One leucine stands out on the surface of this cyclic diguanosine monophosphate-binding protein from Arhodomonas aquaeolei. It sits in a helix near the end of the chain, and side chains from several helices of our starting design, a 93-residue minibinder, converge on it.

Target: MSDSDERRRFSRIDMDQPARLEADGAGIPVRVIDISLHGALVRPEAEAAIADTPATLTIPLGDEVVIRMHVTPMHREAGFVGLRCDDLPVESAGHLRRLVELNLGDPELLERELEALAGLGDRTD

Starting binder: SEAKDVFVRVLVEVSKKYGVDLRKVTRSDIERISEDVLRRIIKEGAKVLEKEARRTGDKRVEKFAELVFMLKVQGSSKLRKVFLMKVLEWAQN

Predicted complex (target, then binder):
């Protein structure tokens, strides 16, 4: 395994979030499959052509949390579109770093975490 | 524990607003929840737990709130259903 392959594998987060991919005032709804500081994998929600031009991926996560990522589509396969991150504004980078730090991915880990929280609550000072 | 009790009550109340009574439904019912309803339950649950954590200053409630926030932003439908099944288990026992 090369050093470049190892560097590419860090900090990816599986996601299941609606988003918009916008260029020149036109946008399409997409679903984010995963995201990292270096890019995102998305699936268009309807059959629409995505040009190979720079765009903005906007991911609303909550009341006041939005990730905006400036991207270029790089790869298309089986209905998925790989987006390279060209720029990530400071506020969006902060949100994404927080998500990377809190990453959940495994149902068995989720159940163990819930059990731990329930048991820890019973034993705290 | 009091934190677990708060957590369960919040999730039961939120789910009931969206037509899912966690004290009565089965695991099979959870499997059939639409993605929209599932997302709404998780989103509202995260919001209410965060508010409870701020109101009480209870660190255990805060940790529950943080976990549900993660499910809101990173959770798959499968993870969110596993989560609700666990709450169902606690609510019915």

That leucine is the target's Leu114. Each round makes substitutions in the best binder so far, called the reference. Every structure and effect here comes from comparing computer models, and nothing has been measured.

Q: Do Leu71Arg and Gln74Phe make the predicted association less stable?

A: Yes, it becomes less stable, and the model cannot place the binder reliably. In helix 4, Leu71 rested on target Leu110, while loop residue Gln74 hydrogen-bonded to target Asn103. Either the new charge or the bulky ring could be responsible.

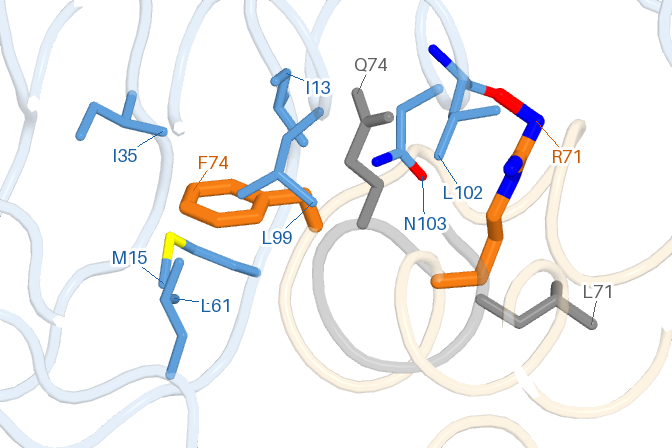
Leu71Arg and Gln74Phe near target Ile13, Leu99 and Asn103, with old side chains gray, new ones orange and target residues blue. The close-ups each come from a single predicted structure, whose polar contacts are dashed; the description keeps to bonds found in a majority of the models.

Q: Should I prioritize Phe7His when choosing binders to make?

A: No, predicted binding falls, and the pose becomes uncertain. Phe7, in helix 1, lay against target Leu114. A smaller, more polar ring is probably a poor partner for that greasy side chain.

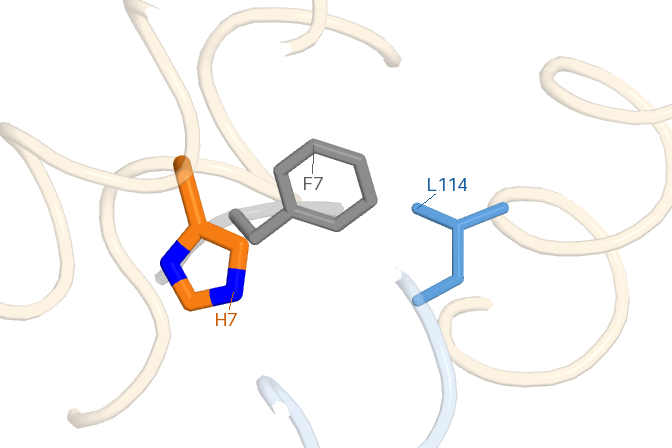
Phe7His beside target Leu114.

Q: Would Lys63Thr with Trp90Glu bind any differently in the model?

A: Yes, more weakly, with no dependable pose. Lys63 leaned on target Leu117, and Trp90, in helix 5, covered target Leu114, Glu115 and Ala118. Replacing that ring with an acid beside Glu115 looks costly, though Thr63 may contribute.

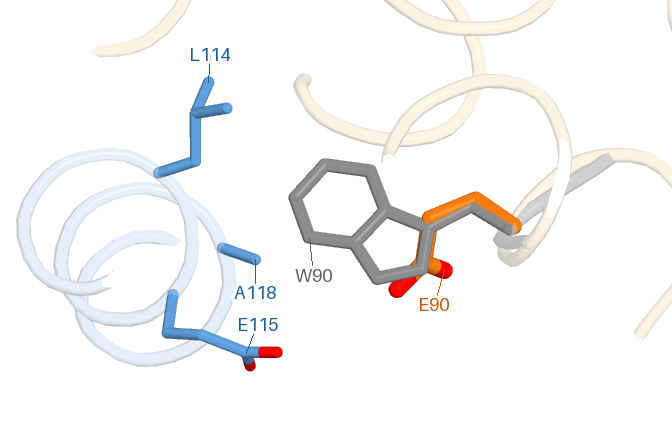
Trp90Glu, overlaid on the earlier pose, by target Leu114, Glu115 and Ala118.

Q: Does the Phe69Val and Val73Ala version have improved predicted binding?

A: Yes, greatly, and it becomes the reference. In helix 4, Phe69 only grazed target Leu99, whereas Val69 nestles against target Leu61, Gly62 and Val65. Ala73 keeps touching Leu61, and binder Glu50 now reaches the target's Asp63 backbone. Together, the smaller side chains seem to let this loop settle closer.

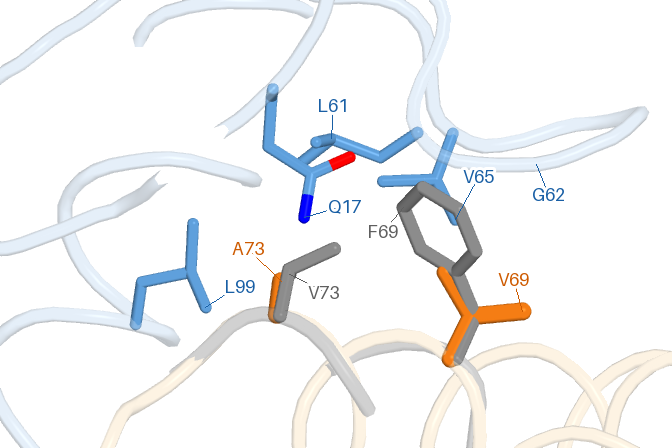
Phe69Val and Val73Ala by target Leu61, Gly62 and Val65, with the old binder overlaid on the new pose.

Q: What happens to modelled binding with Glu66Lys?

A: It is roughly unchanged. This helix 4 position loses its salt bridge to target Arg98 and its contact with Val65, but still touches Glu64. The bridge apparently adds little overall.

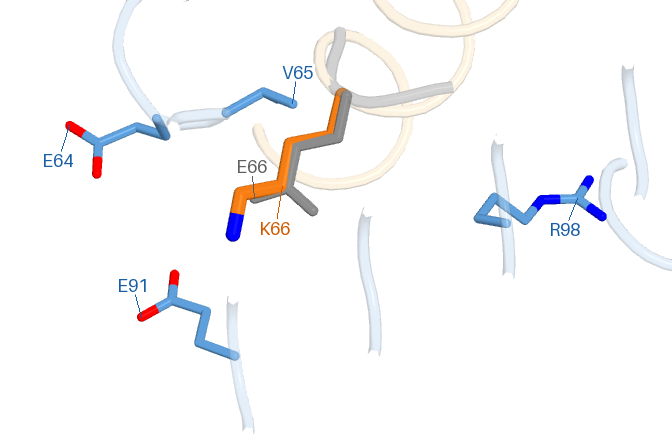
Glu66Lys among target Glu64, Val65 and Arg98.

Q: Is Glu50Arg with Lys63Arg predicted to bind better or worse?

A: Worse than the reference. Arg63 touches target Leu117 as lysine did. In helix 3, Arg50 removes a like-charge pairing with target Asp63 and still bonds to its backbone, but binder Arg54 loses its salt bridge to that aspartate. Crowding the arginines may offset the charge benefit.

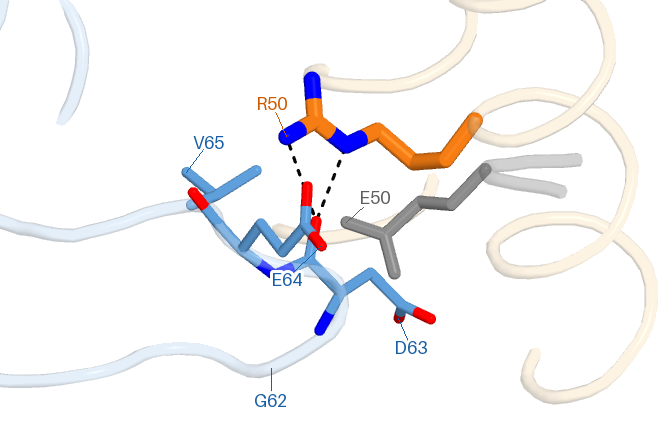
Glu50Arg by target Asp63, Glu64 and Val65.

Q: Do Glu50Arg and Trp90Tyr destabilize the modelled association?

A: Yes, severely. The Arg54 bridge disappears again, and Tyr90 reaches only target Ala118, giving up Leu114 and Glu115. The smaller ring may explain the steeper fall, although neither substitution is tried alone.

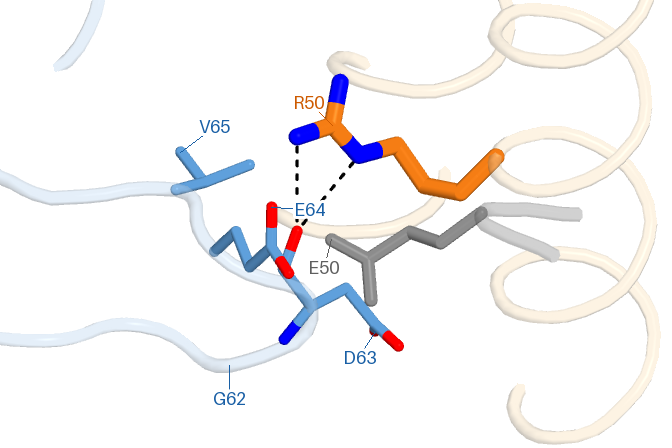
Glu50Arg along target Gly62 to Val65.

Q: Should I prioritize Lys72Val with Lys86Trp?

A: No, predicted binding falls sharply. Lys72 hydrogen-bonded to the backbone of target Leu61, which valine's side chain cannot do. In helix 5, Trp86 adds contact with target Glu111 but forfeits the salt bridge to Glu115. Extra bulk does not seem to repay these polar losses.

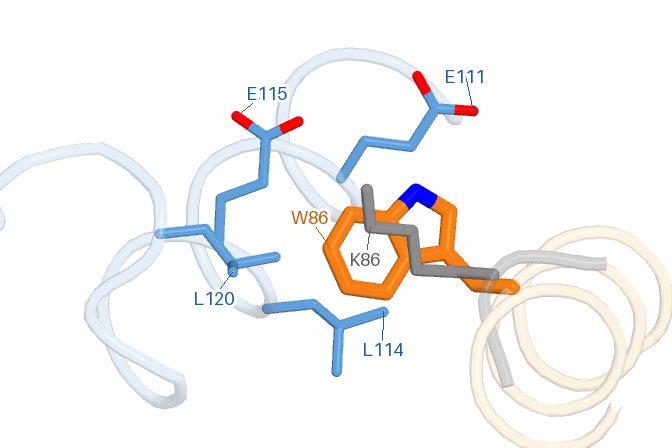
Lys86Trp against target Glu111, Leu114 and Glu115.

Q: Would Phe7Tyr with Val69Ala change predicted binding?

A: Yes, it weakens. Tyr7 leaves target Leu114 and merely brushes Leu117 and Ala118, while Ala69 hardly reaches target Leu61 and loses Gly62 and Val65. Both thin out the nonpolar packing, so either could matter.

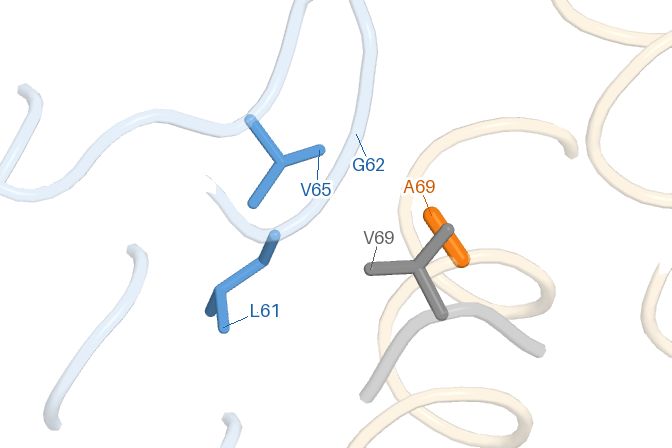
Val69Ala facing target Leu61, Gly62 and Val65.

Q: Does Lys4Glu improve computed binding?

A: No, it is on a par with the reference. This helix 1 residue trades contact with target Ala118 for a salt bridge to Arg123. Near the target's chain end, water may compete for such a bridge.

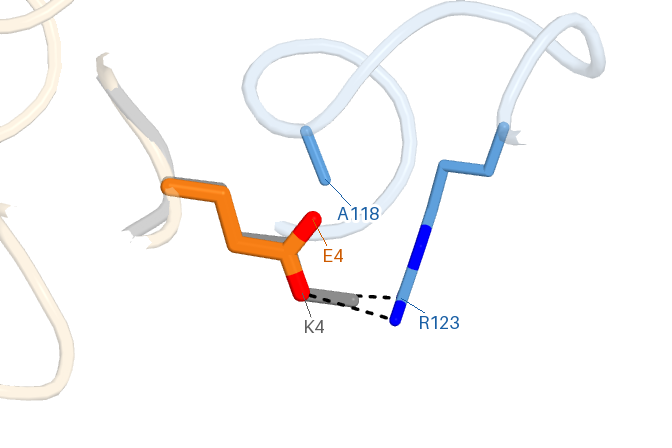
Lys4Glu near target Ala118 and Arg123.

Q: What happens to predicted binding with Glu66Tyr and Phe83Leu?

A: It improves, and both substitutions are carried forward. Tyr66 gives up the bridge to target Arg98, stays on Val65, and both leans on and hydrogen-bonds to His95. In helix 5, Leu83 touches target Leu114 as phenylalanine did. The tyrosine is the more visible explanation, but its share is untested.

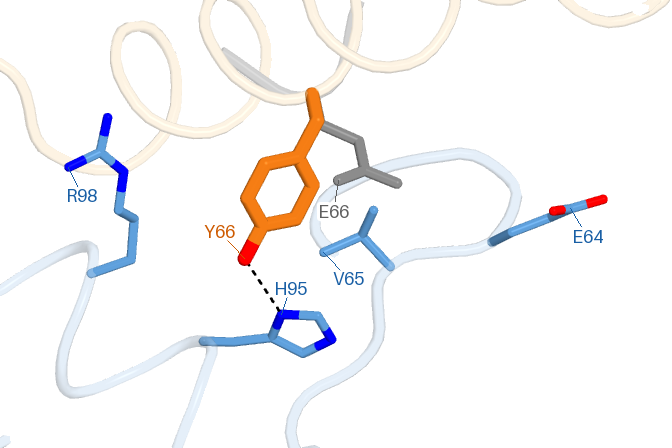
Glu66Tyr among target Val65, His95 and Arg98.

Q: Would Met70Lys with Gln74Asn bind better or worse in the model?

A: Far worse, with no trustworthy pose. Met70, in helix 4, lay across target Arg98, Leu99 and Leu102, while Gln74 only skimmed the surface. Putting a positive charge among leucines and beside an arginine is the likelier problem.

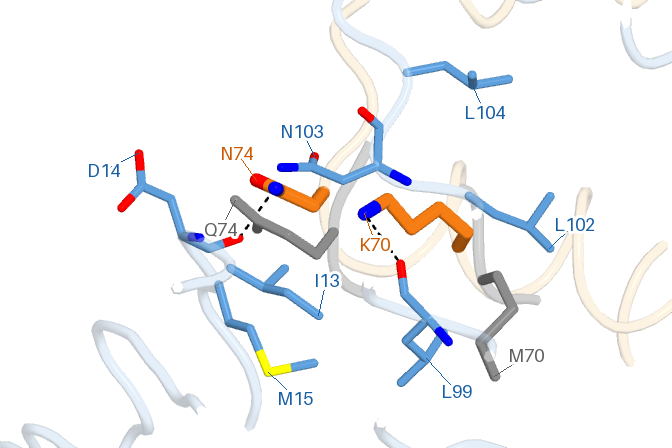
Met70Lys and Gln74Asn near target Leu99, Leu102 and Asn103.

Q: Do Arg54Ala and Leu67Gln make the predicted association less stable?

A: No, stability is about the same. Ala54 drops the bridge to target Asp63, and Gln67, in helix 4, exchanges packing on target Leu110 and Leu114 for a hydrogen bond to Arg98. That bond may compensate, but the result also cautions against blaming earlier declines on the Arg54 bridge alone.

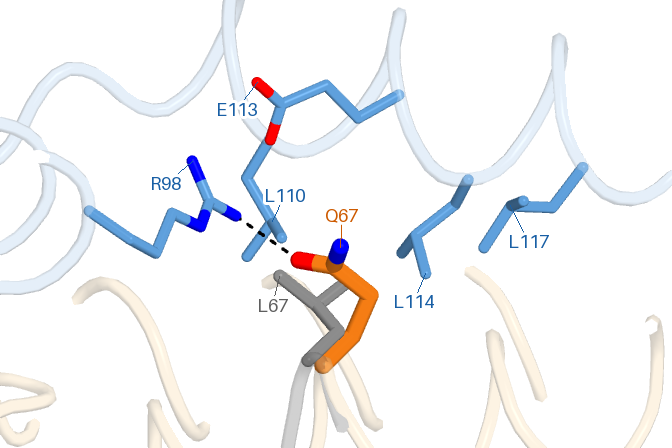
Leu67Gln among target Arg98, Leu110 and Leu114.

Q: Should I prioritize Ala73Arg?

A: No, computed binding drops steeply. Alanine simply touched target Leu61, while arginine adds hydrogen bonds to Gln17 and the Leu61 backbone. However, binder Val69 loses target Val65, suggesting that the long side chain disturbs a close fit.

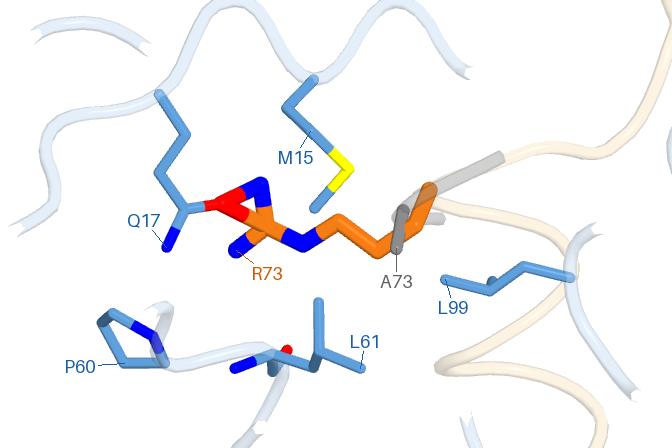
Ala73Arg by target Gln17 and Leu61.

Q: Would Glu50Tyr with Leu67Met bind any differently in the model?

A: Yes, much more weakly. Met67 spreads over more of the target, including Leu102, Leu104 and Leu117. Tyr50 shifts to target Glu64 and Val65, abandoning the Asp63 backbone bond, and binder Tyr66 loses Val65. The rearrangement at this loop may outweigh methionine's wider reach.

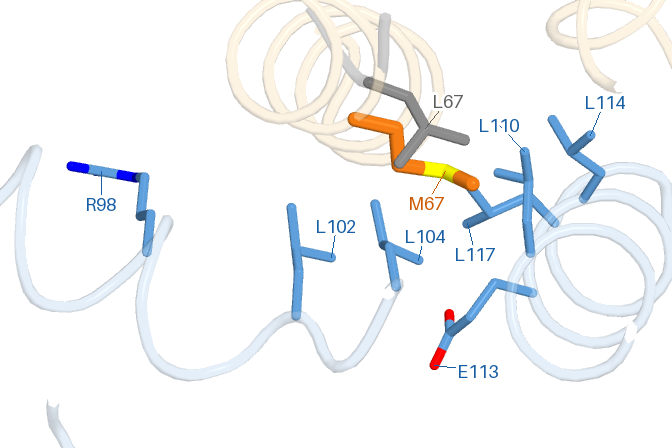
Leu67Met among target Leu102, Leu104, Leu114 and Leu117.

Q: Does Ala73Lys improve predicted binding?

A: No, it declines sharply. Like arginine, lysine hydrogen-bonds to target Gln17 while binder Val69 comes off target Val65. A long, charged side chain here seems to cost more than its new bond returns.

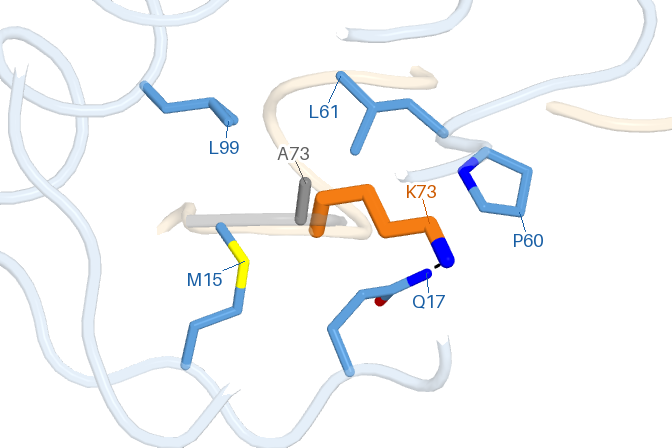
Ala73Lys by target Gln17 and Leu61.

Q: What happens to modelled binding with Gln74Leu?

A: It improves, giving a new reference. Where glutamine made only glancing contacts, leucine settles onto target Leu99, Leu102 and Asn103. A nonpolar side chain probably suits this leucine-lined patch better than an amide does.

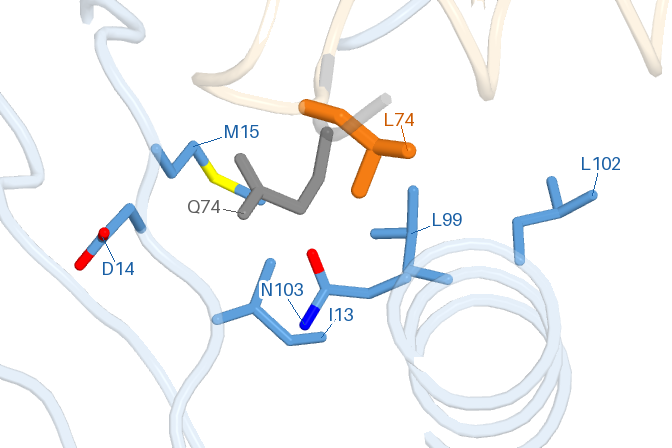
Gln74Leu against target Leu99, Leu102 and Asn103.

Q: Is Leu67Ile with Leu74Gln predicted to bind better or worse?

A: Worse. Ile67 keeps target Leu114 but loses Leu102 and Leu110, and Gln74 returns to skimming the surface. Undoing the previous gain could account for this, so isoleucine's own effect is unclear.

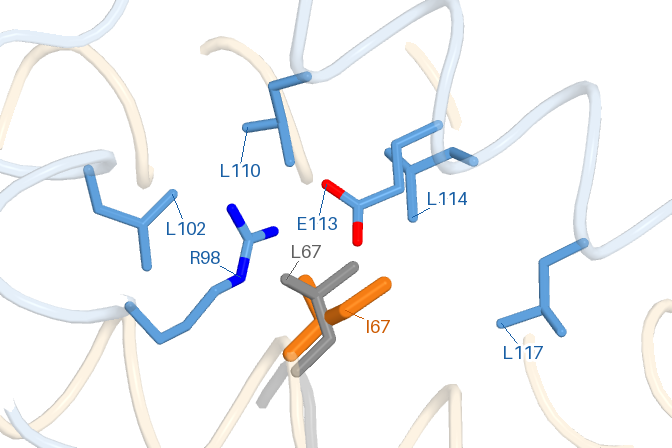
Leu67Ile among target Leu102, Leu110 and Leu114.

Q: Do Ser1Tyr and Arg60Val destabilize the modelled association?

A: No, it stays about the same. Ser1 and Arg60 hydrogen-bonded to the backbone of target Ala118 and Leu120, respectively. Tyr1 finds no lasting partner, while Val60 touches target Leu120 and Gly121. These bonds at the edge appear dispensable.

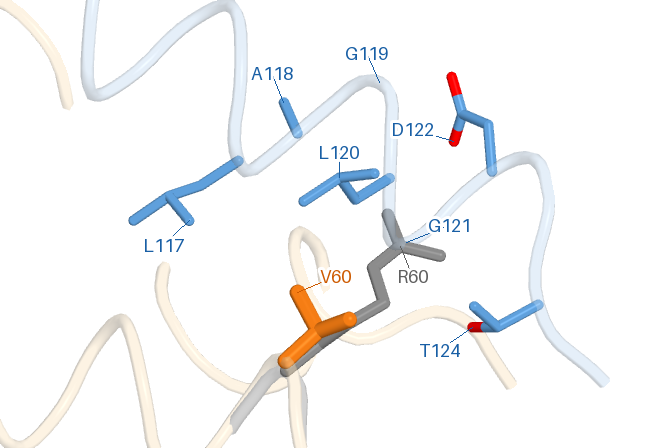
Arg60Val near target Leu120 and Gly121.

The best design overall carries Glu66Tyr, Phe69Val, Val73Ala, Gln74Leu and Phe83Leu. It is predicted to bind far better than the starting design, with a confidently modelled interface.

Final binder: SEAKDVFVRVLVEVSKKYGVDLRKVTRSDIERISEDVLRRIIKEGAKVLEKEARRTGDKRVEKFAYLVVMLKALGSSKLRKVLLMKVLEWAQN

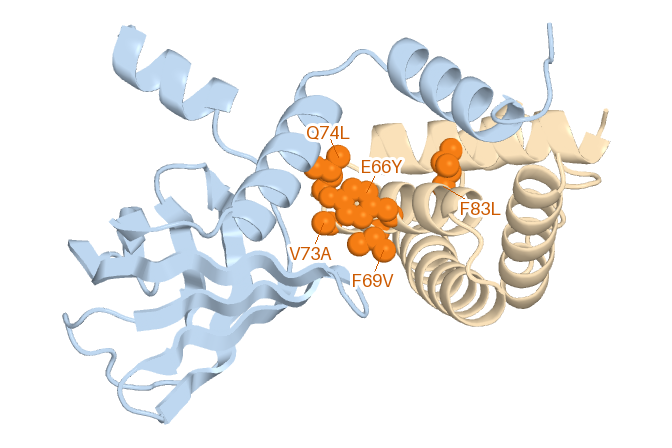
The final complex, with the target pale blue, the binder pale orange and the changed side chains as orange spheres.

The predictions favor nonpolar cover for the target's helical leucines. On the binder, that means Phe7, Phe64, Leu83 and Trp90 around target Leu114, Leu71 on target Leu110, and Met70 and Leu74 on target Leu99 and Leu102. Near target Leu61 they favor the compact pair Val69 and Ala73, with Tyr66 reaching target His95.

They also favor keeping binder Glu50 and Lys72, which bond to the target's loop backbone, and Lys86, opposite target Glu115, though these were changed only in pairs. Binder positions 1, 4 and 60 look tolerant. The clearest things to avoid are histidine at 7 and long, positive side chains at 73. Charges at 70, 71 and 90 are also suspect, on less direct evidence.